User: What surface does this minibinder cover on its target, a DUF2381 family protein from Myxococcus?

Target sequence: MYIAGALDVRGLVTRPLGPIVAPATPVLSTSTSAYAHRTSSRVAVVLQLASAGGHSPWTPREATLITATGRHVRKLLVWQSRPLESKDTDVMLVLEIEATPKELRGRYILELREDTTSPPLHLGPVSFPEL

Starting binder: HLSNKQLINQFKSLLYFIFRRDYSKEPKKVLKAGRKAEKKSKDAVKVARAIYRAAAKQLRKLLKKGKISKKDFRERMKALRKYYRKTLKKLRAN

A model of the two together, with the target as the first chain:
Amino acid sequence: MYIAGALDVRGLVTRPLGPIVAPATPVLSTSTSAYAHRTSSRVAVVLQLASAGGHSPWTPREATLITATGRHVRKLLVWQSRPLESKDTDVMLVLEIEATPKELRGRYILELREDTTSPPLHLGPVSFPEL
Amino acid sequence: HLSNKQLINQFKSLLYFIFRRDYSKEPKKVLKAGRKAEKKSKDAVKVARAIYRAAAKQLRKLLKKGKISKKDFRERMKALRKYYRKTLKKLRAN
Repeated sequence: MYIAGALDVRGLVTRPLGPIVAPATPVLSTSTSAYAHRTSSRVAVVLQLASAGGHSPWTPREATLITATGRHVRKLLVWQSRPLESKDTDVMLVLEIEATPKELRGRYILELREDTTSPPLHLGPVSFPEL
Repeated sequence: HLSNKQLINQFKSLLYFIFRRDYSKEPKKVLKAGRKAEKKSKDAVKVARAIYRAAAKQLRKLLKKGKISKKDFRERMKALRKYYRKTLKKLRAN
């Protein structure tokens, strides 16, 4: 039984992120939206992915928060509701990791990869609300 | 101010905190119910209700299967109701 941490929603703070997909980003349309969340033990970014078209079904396997200079800060756990197909506008992607309230308080770029050989997508800025 | 679509998406985004990643099948089922409701109706209140009812059903199934305790179930249901009521309030104010 995992009672500790089972109710991460207590004290949850949420805020919408502004536009996180730059024009001409591959795969993702600028209409992709995102929300940042924080609890006392966790942060998350939840995206509603919208396709820009012209790609194979897309599922990122890796997600990393990086600084503006490209330094890797934290690797996030990835969950996606279904592969993003070229006609899709509402596929949910959840990126999350354990974090104390003192951690992950900066502004980050979100790096997404399908695999180690694929070029990454960079989204952002991402920041997490404080409790 | 969030649009009705953004409010629904915000409510959906909380499913992973209610179920956590260890119960990843349950939020997928809830999201499927939400998509069905969205195809059937443009009424955001009806869509939010469908999502709430599906999430509550999945929590009751987890309790029945012994996957969560009665205490855990009550706490998750309390959170689900709290965020459902907040979502409804904002939808009705739009």

Model: It covers a face of beta strands and the neighbouring loops, where aromatic and aliphatic side chains mix with polar and charged ones. The helical binder lies across it, mainly using its first and second helices. Every structure and binding change here is a computed prediction, unconfirmed by measurement. Each variant carries swaps in the binder and is compared with the template, meaning the best design so far.

User: Claim: the R76E variant and the starting template bind about equally. True or false?

Model: False; the variant is predicted to bind far worse. Binder Arg76, in helix 4, has no lasting contact with the target, yet glutamate there leaves no reliable bound pose. The charge reversal might disturb the binder's fold or its longer-range electrostatics, but the contacts offer no explanation. Arg76 stays.

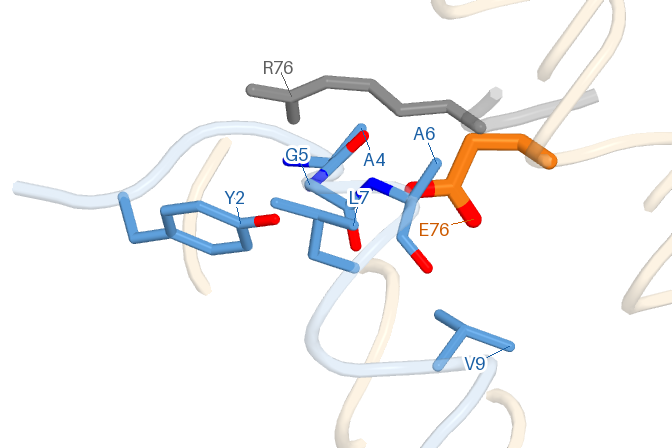
R76E near target Ala6, Leu7 and Val9, with the old side chain gray, the new one orange and target residues blue. These views use one predicted model apiece and draw its polar contacts as dashes; the text counts only contacts that most of the models share.

User: Tell me whether L14Q leaves binding better or worse.

Model: Far better, by prediction. Binder Leu14, in helix 1, rests against target Leu12. Glutamine keeps that contact and adds a hydrogen bond to target Thr14. It probably suits this mixed patch because its carbon stem can lie against the leucine while its amide meets the threonine. This variant becomes the template.

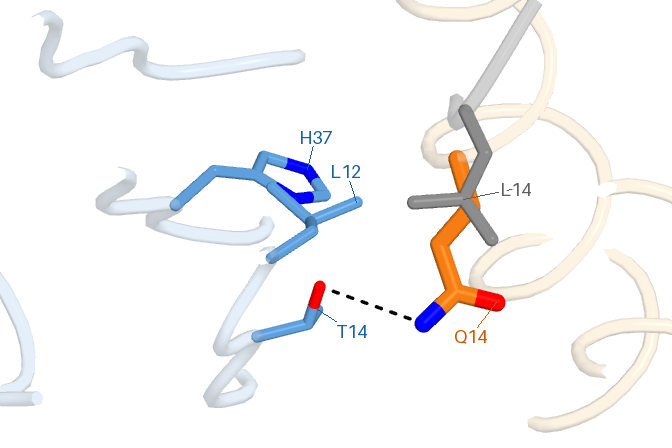
L14Q with target Leu12, Thr14 and His37.

User: Verdict on Q10M, R35N and E38Y together?

Model: Detrimental, as modelled. Binder Met10 lies against target Thr14 and Tyr35, as the glutamine does. In helix 2, binder Arg35 sits near the like-charged target Arg82 and leans on target Asp90, which Asn35 only grazes. Binder Tyr38 removes the glutamate's like-charge pairing with that aspartate but finds no stable partner.

Elsewhere, binder Phe17 gains target Leu7, while binder Asn9 and Pro27 lose target Gln48 and Trp79, respectively. No single swap can be blamed, and none is kept.

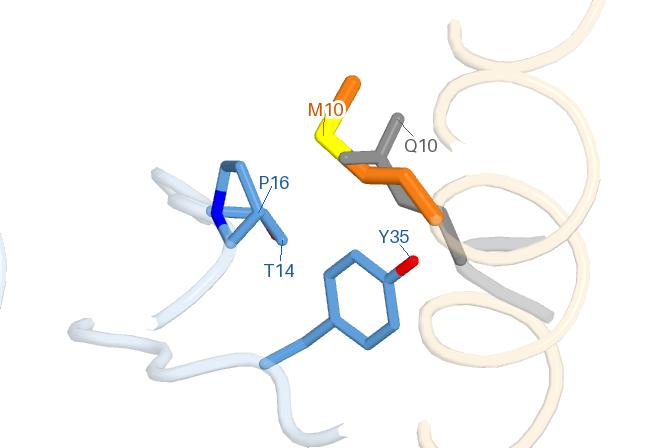
Q10M with target Thr14, Pro16 and Tyr35.

User: Would Q10M, R35N and F73Y disrupt binding?

Model: Yes, predicted binding is worse. Binder Met10 again keeps the glutamine's partners, and position 73 in helix 4 makes no sustained target contact with either ring. Binder Asn35 hydrogen-bonds to target Asp90, binder Asn9 gains a backbone hydrogen bond with target Gln48, and the like-charge pairings of binder positions 35 and 38 disappear. These changes look favorable, so they leave the decline unexplained. The template stands.

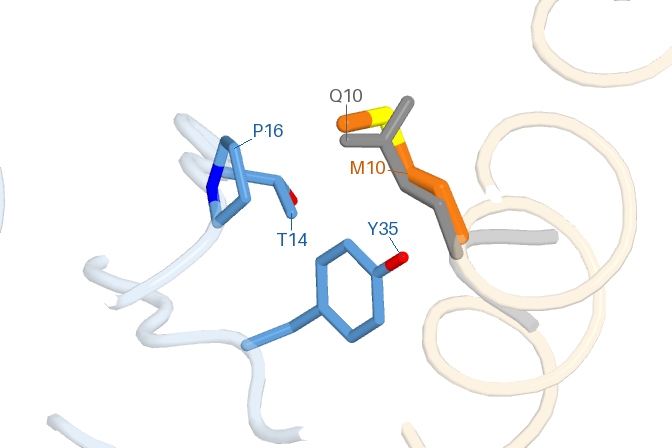
Q10M beside target Thr14, Pro16 and Tyr35.

User: If the template acquires A93K, which direction would binding move?

Model: Probably nowhere; the prediction stays about flat. Binder position 93 lies at the end of helix 4, where neither alanine nor lysine engages the target. The added charge presumably faces solvent, and the swap is not kept.

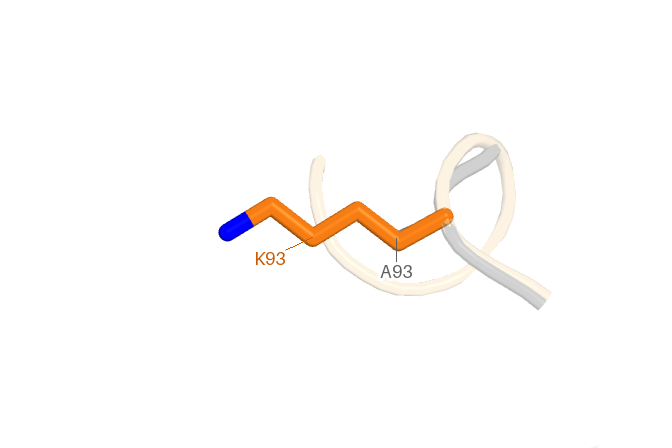
A93K, with no target residue close enough to be drawn.

User: Do Q6E, Q14F and Y83H improve complementarity at the interface?

Model: No, computed binding worsens. Binder Glu6 preserves the glutamine's backbone hydrogen bond with target Tyr35. Binder Phe14 touches target Leu12, Thr14 and His37, but its ring cannot make the hydrogen bond to the threonine.

In helix 4, binder Tyr83 bonds to the backbone of target Val9 and rests on target Leu12, whereas the shorter histidine merely brushes both. Binder Ser13 also loses target Tyr35. The missing hydrogen bonds may outweigh the new ring contacts, though the swaps are not separated. All are dropped.

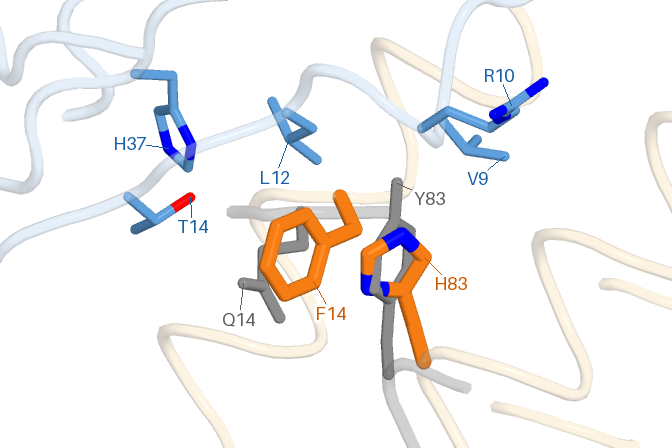
Q14F and Y83H with target Val9, Leu12, Thr14 and His37.

User: Claim: the F17L, L31I and E75A variant binds about as well as the template. True or false?

Model: False; it is expected to bind far worse. Binder Phe17, in helix 1, sits against target Leu12, His37 and Ala44. Leucine keeps these and adds target Val46. In helix 2, binder Leu31 touches target Met92, a contact that isoleucine, branching closer to the backbone, loses. Binder Ala75 skims target Val9, where the glutamate has no regular partner.

The whole binder also shifts. Its Tyr16 trades a hydrogen bond and packing with target Glu96 for contact with target Met92, and its Asn9 leaves target Gln48. A new salt bridge from binder Arg35 to target Asp90 apparently cannot compensate. Altered side-chain shapes may unsettle the fit, and the template is retained.

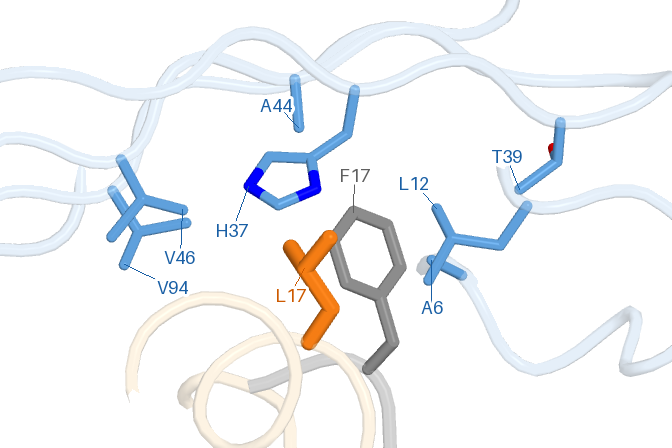
F17L with target Leu12, His37, Ala44 and Val46.

User: Tell me whether N9S, R35N and A79S leave binding better or worse.

Model: Far worse, according to the prediction. Binder Asn9, in helix 1, spans target Tyr35 and Gln48, but the shorter serine reaches only the tyrosine. Binder Ala79, in helix 4, touches target Val9, and the more polar serine loses that hydrophobic contact. Binder Asn35 again hydrogen-bonds to target Asp90. The lost packing plausibly contributes, but the blame cannot be divided. Nothing carries forward.

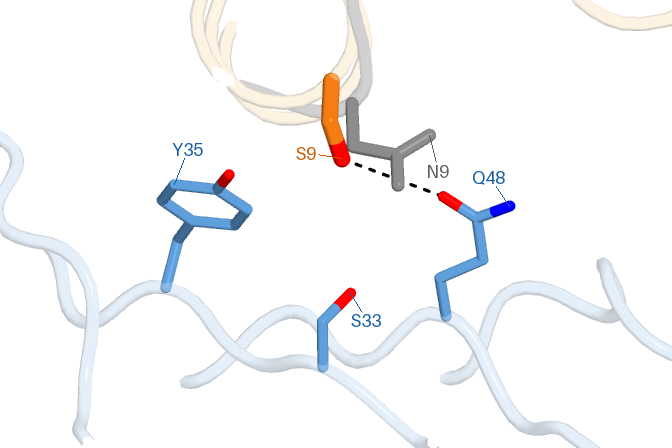
N9S with target Ser33, Tyr35 and Gln48.

User: Verdict on R35N alone?

Model: Detrimental, in the prediction. Asparagine removes the like-charge pairing with target Arg82 and replaces packing against target Asp90 with a hydrogen bond. That sounds helpful, but the arginine's reach and its charge near the aspartate may be worth more in this template. The swap could therefore account for part of the decline in the earlier combinations containing it. Binder Arg35 stays.

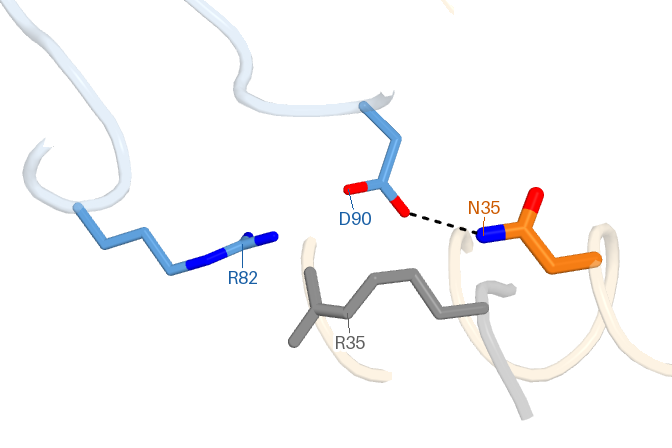
R35N with target Arg82 and Asp90.

User: Would R20G disrupt binding?

Model: Yes, modelled binding is weaker. Binder Arg20, in the loop after helix 1, lies against target Tyr2, and glycine has no side chain to replace it. Binder Tyr16, Pro27 and Lys28 all lose target Trp79, even as binder Arg35 forms a salt bridge with target Asp90 and binder Lys82 bonds to the backbone of target Val9. Glycine may loosen the loop that arranges the helices around the tryptophan. The template stands.

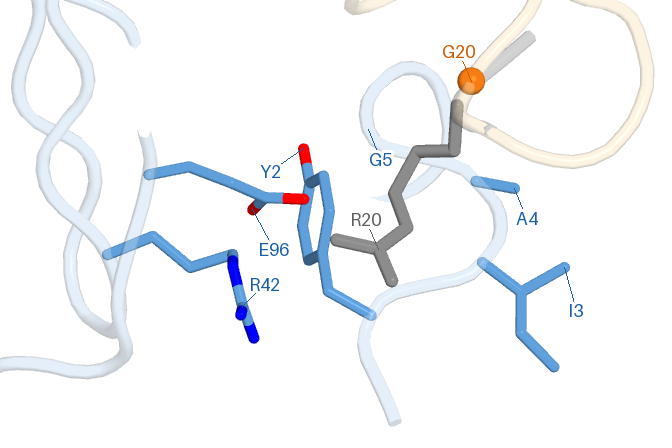
R20G with target Tyr2, Arg42 and Glu96.

User: Suppose the template acquires K12L, Q14H and R35N. Which way would binding move?

Model: Sharply downward, most likely, and no trustworthy bound pose is predicted. In the template, binder Lys12 in helix 1 lightly touches target Gln48, Asp90 and Met92, binder Gln14 bonds to target Thr14, and binder Arg35 leans on target Asp90. The variant removes positive charges near that aspartate and replaces a flexible amide with a rigid ring. Either might matter, but there are no dependable new contacts to examine. The swaps are discarded.

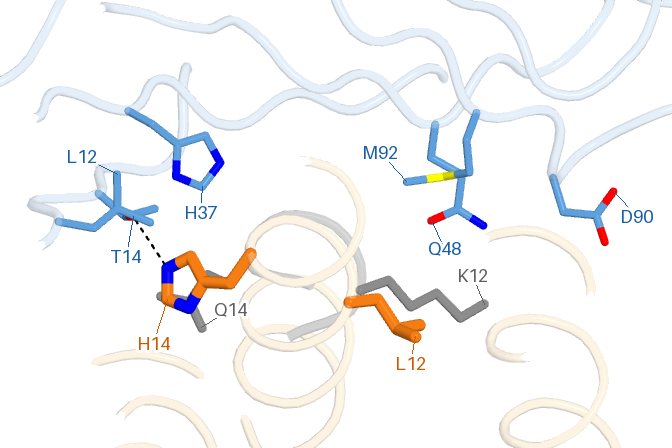
Q14H and K12L with target Leu12, Thr14, His37, Gln48, Asp90 and Met92.

User: Do N9I, S13N and R20L improve the fit to the target?

Model: No, predicted binding is far worse, again without a credible pose. Binder Ser13, in helix 1, fits against target Tyr35 and Val46 and hydrogen-bonds to target His37, so the larger asparagine may crowd this spot. The other swaps put hydrophobic groups where binder Asn9 meets target Tyr35 and Gln48 and where binder Arg20 meets target Tyr2. The cause remains uncertain, and the template is unchanged.

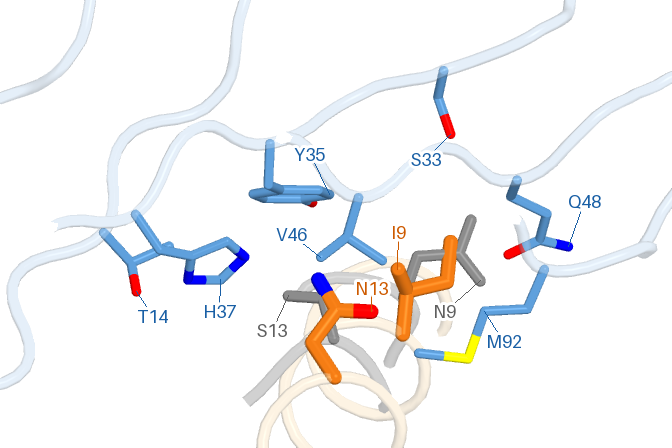
S13N and N9I with target Tyr35, His37, Val46 and Gln48.

User: Claim: the L2I, L31F and R35Y variant and the template bind about equally. True or false?

Model: False; computed binding is far worse. Near the binder's N-terminus, Ile2 loses the leucine's contact with target Pro16. Binder Phe31 still touches target Met92, but binder Tyr35 loses the arginine's contact with target Asp90 and finds no replacement. Binder Tyr16 and Pro27 also leave target Trp79, and binder Asn9 leaves target Gln48. The new rings might displace helix 2, though neither is tested alone. None of the swaps is kept.

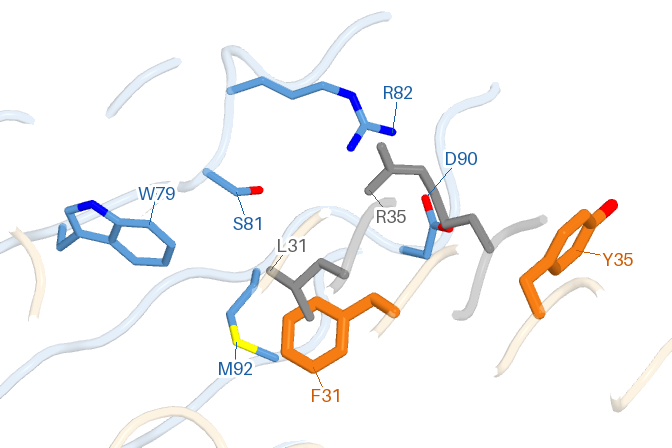
L31F and R35Y with target Trp79, Arg82, Asp90 and Met92.

User: Tell me whether S13L, F17L and K28A leave binding better or worse.

Model: Worse, as modelled. Binder Leu13 gives up the serine's hydrogen bond and lies against target Leu12, His37, Ala44 and Val46, largely the patch that binder Phe17 occupies in the template. Binder Leu17 moves to target Ala6. In helix 2, binder Ala28 keeps the lysine's contact with target Ser81 but loses target Trp79.

The binder slides, its Leu2 moving from target Pro16 to Thr14 and its Asn9 from target Gln48 to His37. A bulky residue at 13 and a smaller one at 17 may together encourage this slip. The template stands.

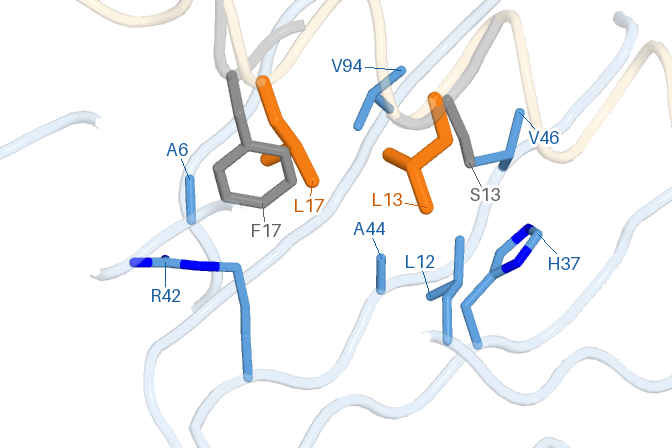
S13L and F17L with target Ala6, Leu12, His37, Ala44 and Val46, the old binder laid onto the new pose.

User: Verdict on Q6E, Q10M and P27F?

Model: Strongly beneficial, by prediction. Binder Glu6 keeps the backbone hydrogen bond with target Tyr35, and binder Met10 keeps the packing against target Thr14 and Tyr35. In helix 2, binder Pro27 touches target Trp79, while phenylalanine covers both Trp79 and Met92. Binder Ser24 also gains a hydrogen bond to the tryptophan.

An aromatic ring suits this hydrophobic patch, and Q6E and Q10M have each appeared in weaker combinations, so P27F is a tempting explanation. No variant isolates it, however. All three swaps enter the template.

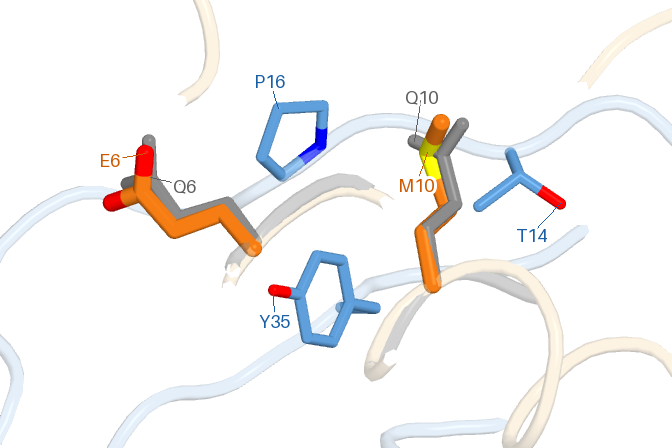
Q10M and Q6E with target Thr14, Pro16 and Tyr35.

User: Would E6D, K12Q and R35N disrupt binding?

Model: No, predicted binding looks about the same. Binder Asp6 packs against and hydrogen-bonds to target Tyr35, replacing the glutamate's backbone bond. Binder Gln12 brushes target Gln48 and Met92, as the lysine does. Binder Asn35 only grazes target Arg82 and Asp90, both of which the arginine leans on.

Elsewhere, binder Asn9 bonds to target Tyr35, binder Phe17 reaches target Thr39, and binder Arg21 forms a salt bridge with target Glu96. These gains may offset a cost from R35N, or that swap may matter less in this template. The variant is not adopted.

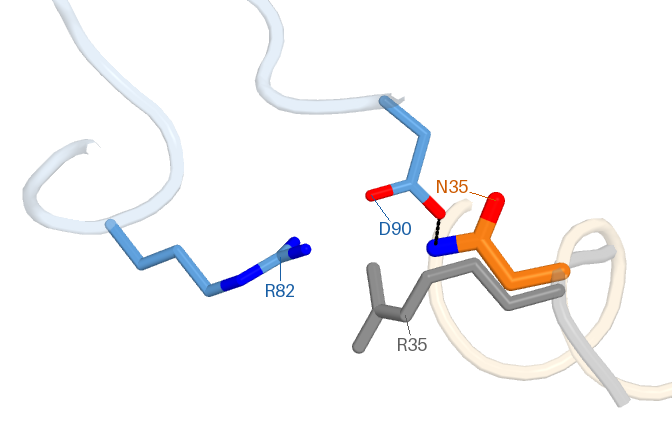
R35N beside target Arg82 and Asp90.

User: Which design is best overall?

Model: The one carrying Q6E, Q10M, L14Q and P27F. It is predicted to bind far better than the start, with a confidently modelled interface.

Final binder: HLSNKELINMFKSQLYFIFRRDYSKEFKKVLKAGRKAEKKSKDAVKVARAIYRAAAKQLRKLLKKGKISKKDFRERMKALRKYYRKTLKKLRAN

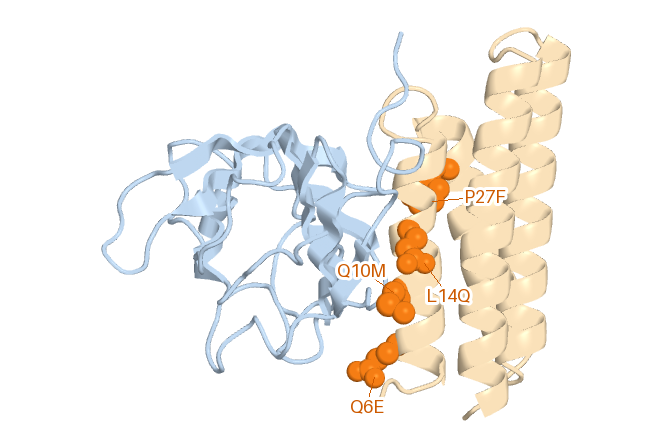
The whole final complex, with the target pale blue, the binder pale orange and side chains that differ from the start as orange spheres.

User: What does this target want from a binder?

Model: Along helix 1, the predictions most clearly favor glutamine at binder position 14, packing against target Leu12 and bonding to target Thr14. With evidence only from combined swaps, they also favor a small polar Ser13 at target His37, an aromatic Phe17 over target Leu12, His37 and Ala44, and Asn9 reaching target Tyr35 and Gln48. Binder Glu6 and Met10 are accommodated beside that tyrosine.

Around target Trp79 and Met92, the predictions favor broad coverage from binder Tyr16, Ser24, Phe27, Lys28 and Leu31, with binder Tyr16 also bonding to target Glu96. At the edges, the best design keeps hydrophobic contacts from binder Leu2 to target Pro16 and from binder Tyr83 to target Leu12.

The predictions argue against glycine at binder position 20 and glutamate at 76 and, less firmly, against bulk at 13, rings at 14 and changes of shape at 31. They also favor keeping binder Arg35 near target Asp90, since removing its apparent repulsion with target Arg82 brings no predicted gain in any variant.